# Shaping a minibinder against a Bacillaceae sulfotransferase domain-containing protein

Target sequence: MTSSDLRSLPPFVLNSIPKSGTHLVKQILQGIPGMQHHPDKGMFGHYEYQGKLQLDRVEALSDNEFVNGHLFYSQTWDAFFKKLNMKQVFVMRDPRDVIVSYAYFIPTLKIHPLYETFQQEGFTHHDRMKFLIEGGQPITPSKPYQPNVNDWYTSFSKWTEQSDVFTIRFEELVSSEKERLQLLHRLVKFLWGEEEVPFTRPVMVRKMIENINPQTSPTYRKGKIGGWNQEFNEELKQLFKKHGGELLVSLQYEKNLNW

Starting minibinder, 93 residues: MKKTIEELEEIIEDGFDAVDYIRMYKQYYQETGEYTPEKRQDLVDTQNAIVDLLNGITLPVPEEIKSNLIKLLQEFKGNKEIKEKLKELLKQQ

Modelled complex:
Amino acid sequence: MTSSDLRSLPPFVLNSIPKSGTHLVKQILQGIPGMQHHPDKGMFGHYEYQGKLQLDRVEALSDNEFVNGHLFYSQTWDAFFKKLNMKQVFVMRDPRDVIVSYAYFIPTLKIHPLYETFQQEGFTHHDRMKFLIEGGQPITPSKPYQPNVNDWYTSFSKWTEQSDVFTIRFEELVSSEKERLQLLHRLVKFLWGEEEVPFTRPVMVRKMIENINPQTSPTYRKGKIGGWNQEFNEELKQLFKKHGGELLVSLQYEKNLNW
Amino acid sequence: MKKTIEELEEIIEDGFDAVDYIRMYKQYYQETGEYTPEKRQDLVDTQNAIVDLLNGITLPVPEEIKSNLIKLLQEFKGNKEIKEKLKELLKQQ
Repeated sequence: MTSSDLRSLPPFVLNSIPKSGTHLVKQILQGIPGMQHHPDKGMFGHYEYQGKLQLDRVEALSDNEFVNGHLFYSQTWDAFFKKLNMKQVFVMRDPRDVIVSYAYFIPTLKIHPLYETFQQEGFTHHDRMKFLIEGGQPITPSKPYQPNVNDWYTSFSKWTEQSDVFTIRFEELVSSEKERLQLLHRLVKFLWGEEEVPFTRPVMVRKMIENINPQTSPTYRKGKIGGWNQEFNEELKQLFKKHGGELLVSLQYEKNLNW
Repeated sequence: MKKTIEELEEIIEDGFDAVDYIRMYKQYYQETGEYTPEKRQDLVDTQNAIVDLLNGITLPVPEEIKSNLIKLLQEFKGNKEIKEKLKELLKQQ
């Protein structure tokens, strides 16, 4: 079977919470034969005025294309996606692991609004995690206020409440082969619906998994979940419980606050 | 600087995450009219910071790691410091 013989898939959106495994999911999706990622048409969270330009780019997508981004939930975007019958694949990860990864990542990104705050003299990795959990005003007055971890995370995760959104938890991809296979079977069914798939679902899932490069996704290769345990001392645990403890329960990452 | 294979893999993974941010902020600056020489330099500086994480690699780089580094660095077309680092990596064998 050549790529020209494959049933086309309508365009879709890959949306993710920062540092929740976007690169791994892009590799998986690019394992679909004929699939094209369109990197120059990404979506970003400043959408009210810019939404028209970003919407125009999404409307211009062709079959077998997807774009990715870090898009906050809004009723405006939700209505647009529904009008277009645009499917969304949404990626999330334990908020504690996200905070740890984001705290390491931001000080390498001069373009990030929190860069100057995180590069202050004496501002340690601990201070960075604390800031992301509590939120606050950056030291540069023109930069936007950073919401606390609950408000920040839920600004993305509200997408999971929408019926046209397929949610990937990073932990499902990395915890075991069985969970990964079950998730990817559901993903293929979501993308193609009940109708025909170019290959059987097991064959399609195999092609998607074979496209993963474990050396560019070491968190996948190692099956690393719960790295926050080695980064959070008792102070950070209590701080996270204060601001995001109920978030973890509502997302089913914890059963209660006794962690 | 002594880096393990595992540490190099983590740098590569973070690098691909950074590619997404660089692209999205460039689009944002262009669309808002803020794509000034200063903002363009901020984007270049961010690209160069990825290269700086690779400074001090002195052990032979396994072929698969080298291939993945090449793929990452190719995401930053036209950056002269990245081209120089690519040449340096290819000579370390």

The site on this sulfotransferase domain-containing protein mixes basic residues, including Lys19, Lys26 and Arg57, with a nonpolar patch formed by Phe105, Leu109 and Ile111. The binder lays its long first helix across this surface, with its second helix beside target Lys110 and its third near target Gln215. All structures and binding outcomes here come from prediction, and none has been measured.

Each round alters the best design so far, called the parent sequence.

## Along the first and second helices

What happens when binder Lys39 to Leu is paired with Leu43 to Val? The modelled interface deteriorates sharply. Leu39 removes a positive charge near target Lys143 but finds no lasting contact. Meanwhile, the shorter Val43 only grazes target Ile111, against which leucine rests. Lost packing may outweigh any relief of repulsion, although the two effects are not separated.

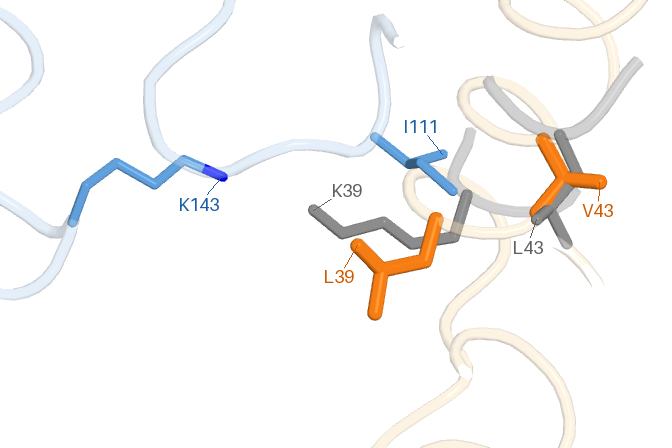
Binder Leu43 to Val and Lys39 to Leu, with old side chains gray, new ones orange, and target Ile111 and Lys143 blue. Each close-up shows one of several predicted models, with close polar atoms joined by dashes; the text follows the consensus of the predictions, so the two can differ.

How does the binder fare with Glu13 to Tyr and Met24 to Leu? The pair is predicted to impair binding severely. In the parent sequence, Glu13 lies against target Ser217 and Pro218 and hydrogen-bonds to Thr219, while binder Met24 meets target Phe44. The variant cannot be placed reliably on the target, so its contacts offer no explanation.

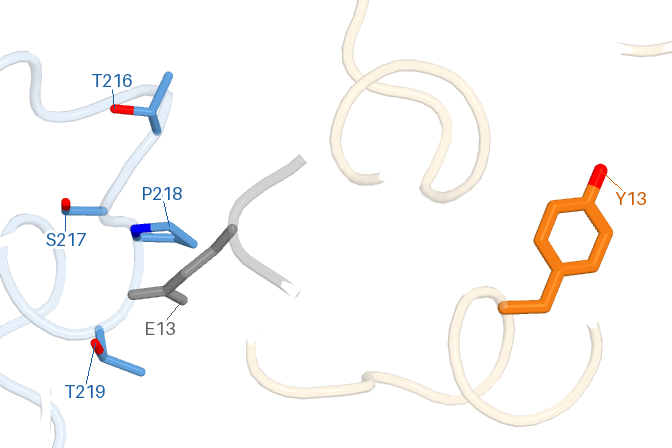
Binder Glu13 to Tyr, overlaid on the parent pose beside target Thr216, Ser217, Pro218 and Thr219.

What follows from reversing charges with binder Glu9 to Arg and Asp20 to Lys? Predicted binding is far poorer, and the variant's placement is uncertain. In the parent, Glu9 forms a salt bridge with target Arg221, while Asp20 pairs with target Lys26 and hydrogen-bonds to target Asn68. Positive side chains here plausibly turn attraction into repulsion.

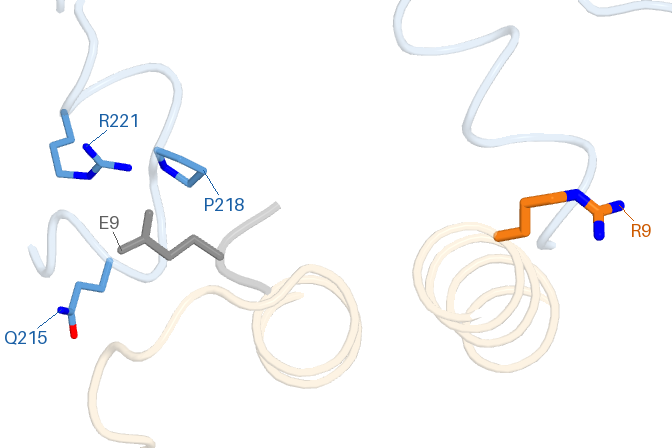
Binder Glu9 to Arg, overlaid on the parent pose beside target Gln215, Pro218 and Arg221.

What do binder Gln27 to Leu and Thr58 to Asp do together? They make the modelled interface much worse. Either side chain at position 27 only brushes the target around Asp40 and Arg57, and loop position 58 has no regular partner before or after. Elsewhere, binder Glu6 loses its salt bridge to target Lys222 and binder Tyr21 leaves target Pro18, but the local contacts do not explain so large a decline.

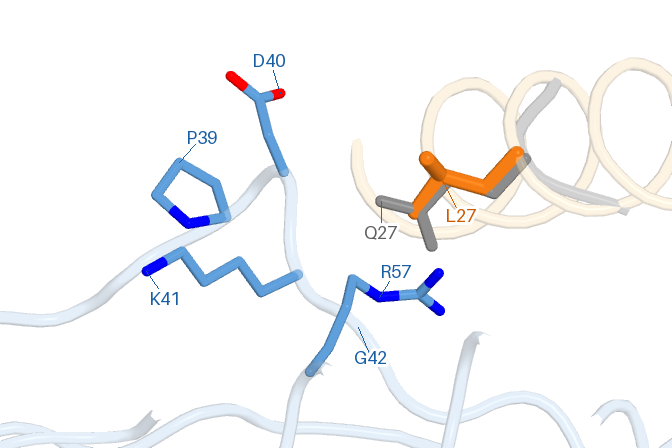
Binder Gln27 to Leu near target Pro39, Asp40, Lys41, Gly42 and Arg57.

How do binder Glu31 to Tyr and Leu43 to Glu compare with the parent? Again the modelled interface deteriorates greatly, so the starting design remains the parent sequence. Tyr31 keeps contact with target Leu53 and reaches Gln50, but gives up the salt bridge to Arg57. Binder Glu43 scarcely meets target Ile111, a poor chemical match for a carboxylate. Either change could be responsible.

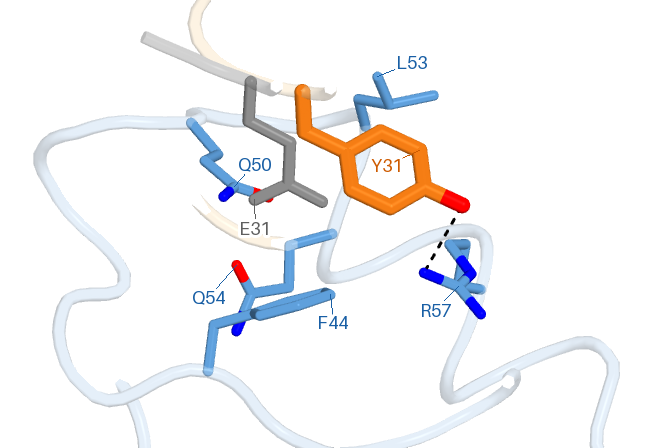
Binder Glu31 to Tyr among target Phe44, Gln50, Leu53, Gln54 and Arg57.

## The edges of the site

What is the effect of binder Glu10 to Arg alone? The modelled interface improves, and the substitution is carried forward. Glu10 forms a salt bridge with target Lys222, whereas Arg10 lies against target Tyr104. Arginine's long chain and flat, charged tip suit an aromatic neighbour, which may explain the gain. It comes even though binder Glu6 also loses its bridge to Lys222.

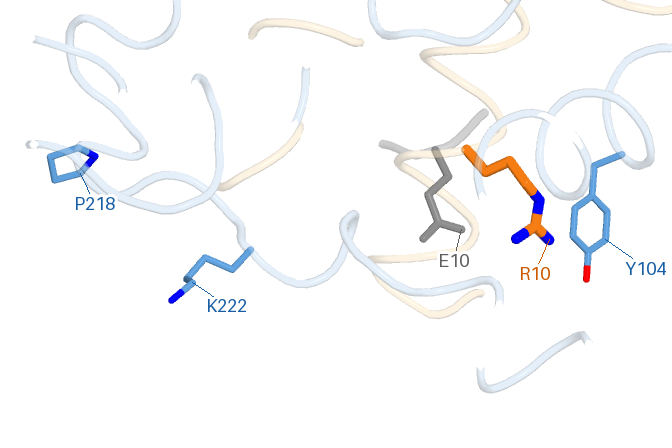
Binder Glu10 to Arg with target Tyr104, Pro218 and Lys222.

On this new parent, what comes of binder Ala49 to Ile and Leu53 to Arg? They are predicted to improve binding, and both join the parent sequence. Ala49 hardly reaches target Thr108, but the larger Ile49 nestles against Thr108 and Tyr115. Binder Arg53 also meets Thr108, where leucine has no persistent contact. The second helix appears to benefit from broader packing, though the credit belongs to the pair.

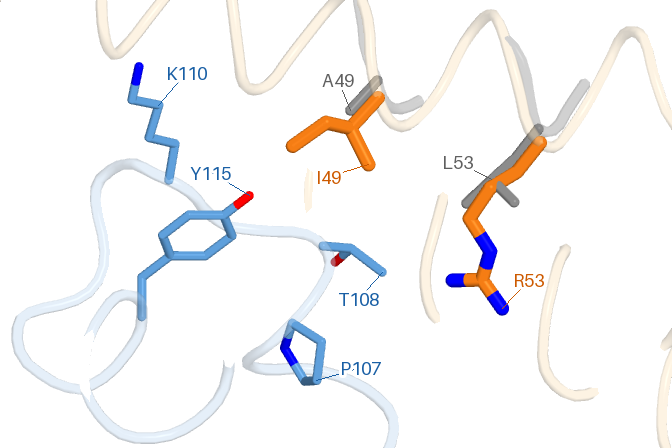
Binder Ala49 to Ile and Leu53 to Arg beside target Pro107, Thr108, Lys110 and Tyr115.

Where do binder Glu31 to Ile and Lys71 to Trp lead? This round brings a steep fall in predicted binding. Ile31 still touches target Leu53 but can make neither glutamate's hydrogen bond to Tyr49 nor its salt bridge to Arg57. Binder Trp71 gains packing against target Thr216, while binder Tyr25 and Tyr28 lose target His46. Both replacements of Glu31 accompany large declines, suggesting that its carboxylate matters, although neither is tested alone.

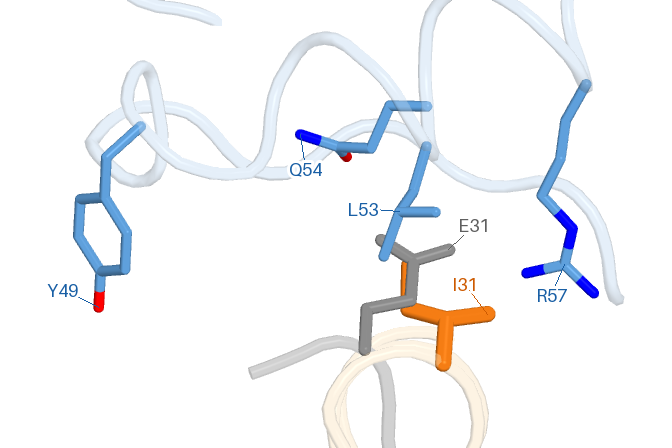
Binder Glu31 to Ile with target Tyr49, Leu53, Gln54 and Arg57.

## The charged stretch of the first helix

What results from binder Asp17 to Asn with Tyr29 to Phe? The modelled interface deteriorates. Neutral Asn17 stays against target Phe105 but loses the salt bridge to Lys19, and binder Phe29 gives up tyrosine's faint contact with target Ile111. The binder also shifts, breaking the hydrogen bond from its Asp20 to target Asn68. The missing charge may contribute, but this round cannot assign the cost.

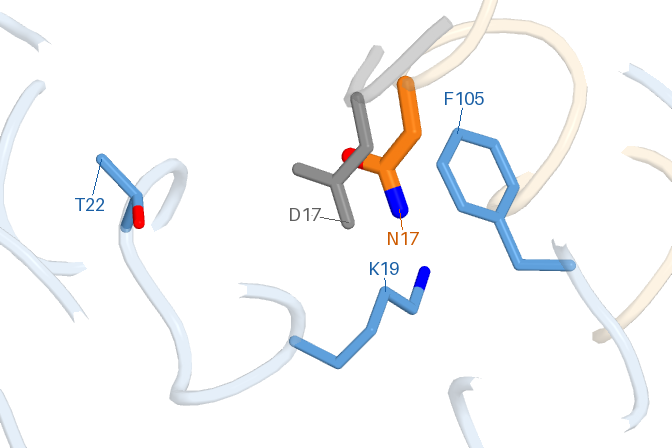
Binder Asp17 to Asn beside target Lys19, Thr22 and Phe105.

How does the design respond to binder Glu9 to Gln and Ser67 to Gln? Predicted binding is essentially unchanged, and neither substitution is kept. In this parent, Glu9 only skims target Arg221 and Lys224, so there may be little to lose by neutralizing it. Gln9 settles against target Tyr220, binder position 67 stays at the fringe of target Asn213, and binder Tyr25 and Tyr28 part from target His46.

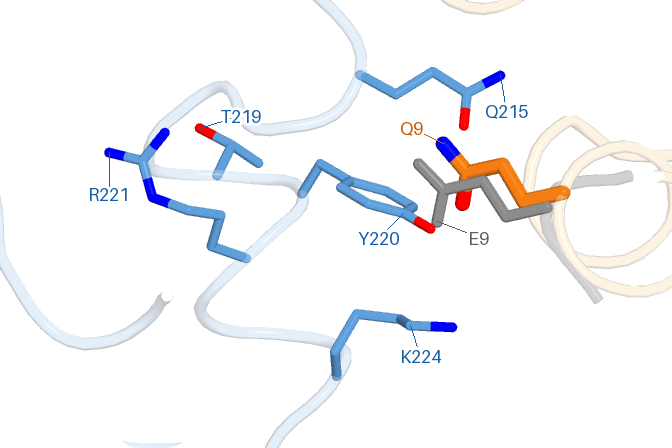
Binder Glu9 to Gln near target Gln215, Thr219, Tyr220, Arg221 and Lys224.

What about binder Arg10 to Ile with Glu63 to Met? These substitutions are predicted to impair binding. Ile10 loses the packing against target Tyr104 and only grazes Pro218, while binder position 63 makes no sustained contact in either form. The salt bridge from binder Glu6 to target Lys222 returns without making up the difference, consistent with the Tyr104 contact being more valuable.

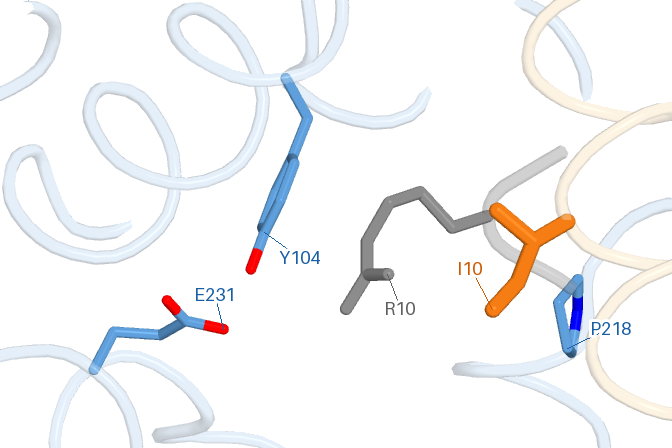
Binder Arg10 to Ile with target Tyr104, Pro218 and Glu231.

## The aromatic side chains of the first helix

What does binder Tyr29 to Phe do by itself? The modelled interface worsens. Removing the hydroxyl ends a marginal contact with target Ile111. Binder Thr46 also loses its packing there, and binder Asn68 loses a hydrogen bond to target Gln27, so the effect may be indirect. This substitution could therefore account for the earlier decline when it is paired with Asp17 to Asn.

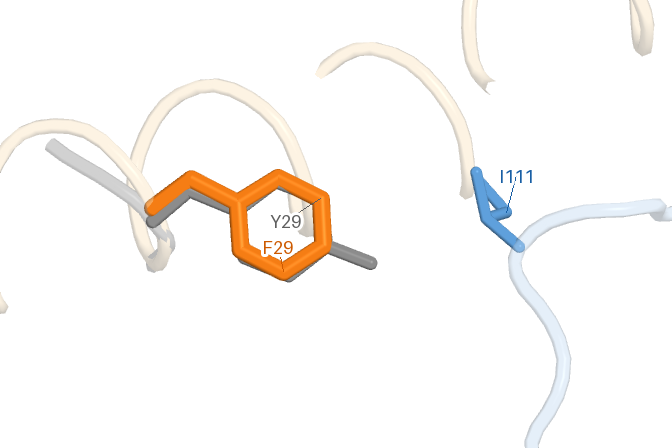
Binder Tyr29 to Phe beside target Ile111.

How do binder Tyr28 to Leu and Glu64 to Asp turn out? Binding is predicted to suffer. Tyr28 spans target His46 and Tyr49, whereas leucine reaches only Tyr49, suggesting that a broad ring fits this surface better. Binder Asp64 gains contact with target Gln215, but binder Gln27 loses its hydrogen bond to target Arg57. Each substitution's share remains unresolved.

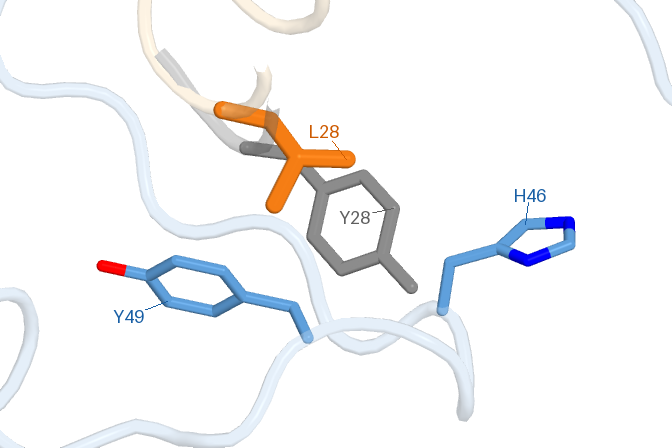
Binder Tyr28 to Leu with target His46 and Tyr49.

What happens with binder Phe16 to Ser and Glu64 to His? The modelled interface deteriorates. Ser16 still touches target His23, though it offers much less surface than a phenyl ring. Binder His64 gains a backbone hydrogen bond with target Gln215, while binder Tyr25 and Tyr28 lose target His46. The smaller residue at 16 is a plausible cause, but both rounds that replace Glu64 fare worse, so that change may matter too.

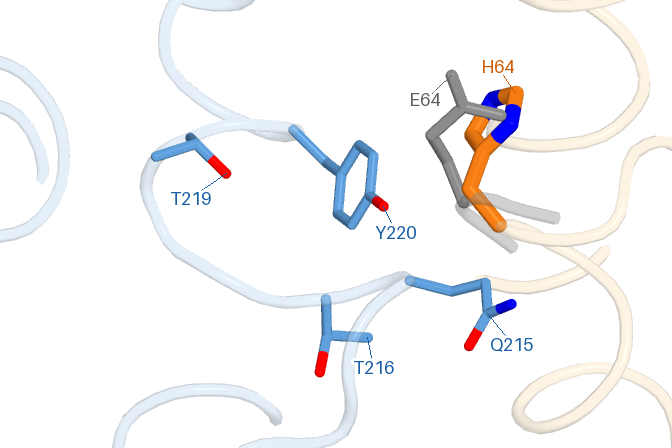
Binder Glu64 to His near target Gln215, Thr216, Thr219 and Tyr220.

What is the effect of binder Tyr25 to Phe? The modelled interface holds about level, and the parent sequence is retained. Both rings rest against target His46 and Ile111, suggesting that the ring does the work here and that this hydroxyl, unlike that of binder Tyr29, is dispensable.

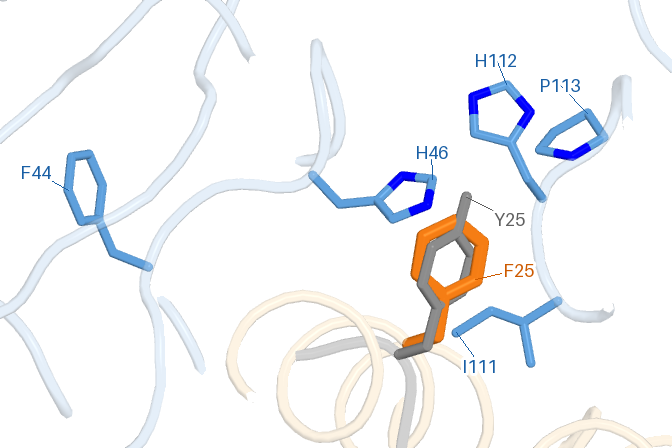
Binder Tyr25 to Phe among target Phe44, His46, Ile111, His112 and Pro113.

## The interface as a whole

The best design carries Glu10 to Arg, Ala49 to Ile and Leu53 to Arg. Its interface is modelled with confidence, and its predicted binding is far better than that of the starting design.

Final sequence: MKKTIEELERIIEDGFDAVDYIRMYKQYYQETGEYTPEKRQDLVDTQNIIVDRLNGITLPVPEEIKSNLIKLLQEFKGNKEIKEKLKELLKQQ

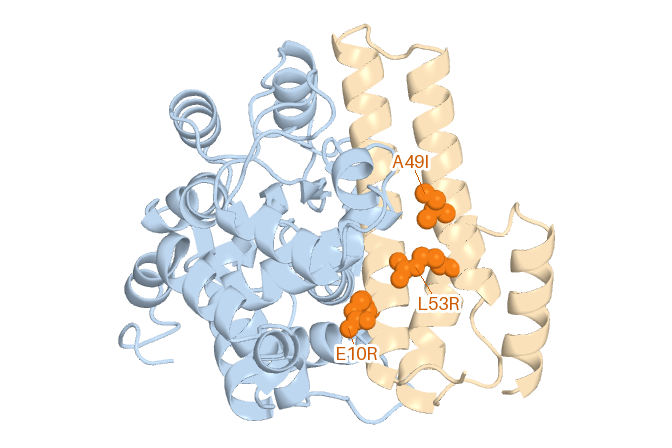
The final complex, with the target pale blue, the binder pale orange and side chains that differ from the start as orange spheres.

The predictions favor a first helix that combines acids with aromatic rings. Binder Asp14 and Asp17 pair with target Lys19, Asp20 with target Lys26, and Glu31 with target Arg57 and Tyr49. Binder Phe16 meets target His23, Tyr21 covers target Phe105 and Leu109, and Tyr28 spans target His46 and Tyr49. Position 25 accepts Tyr or Phe, position 29 prefers Tyr, and position 10 does best with Arg against target Tyr104.

On the second helix, they favor Leu43 against target Ile111, along with the Ile49 and Arg53 pair around target Thr108. They argue against making positions 9 and 20 both positive, replacing Glu31 with an uncharged residue, shortening or charging Leu43, and removing the rings at 16 and 28, although these cautions all rest on paired substitutions.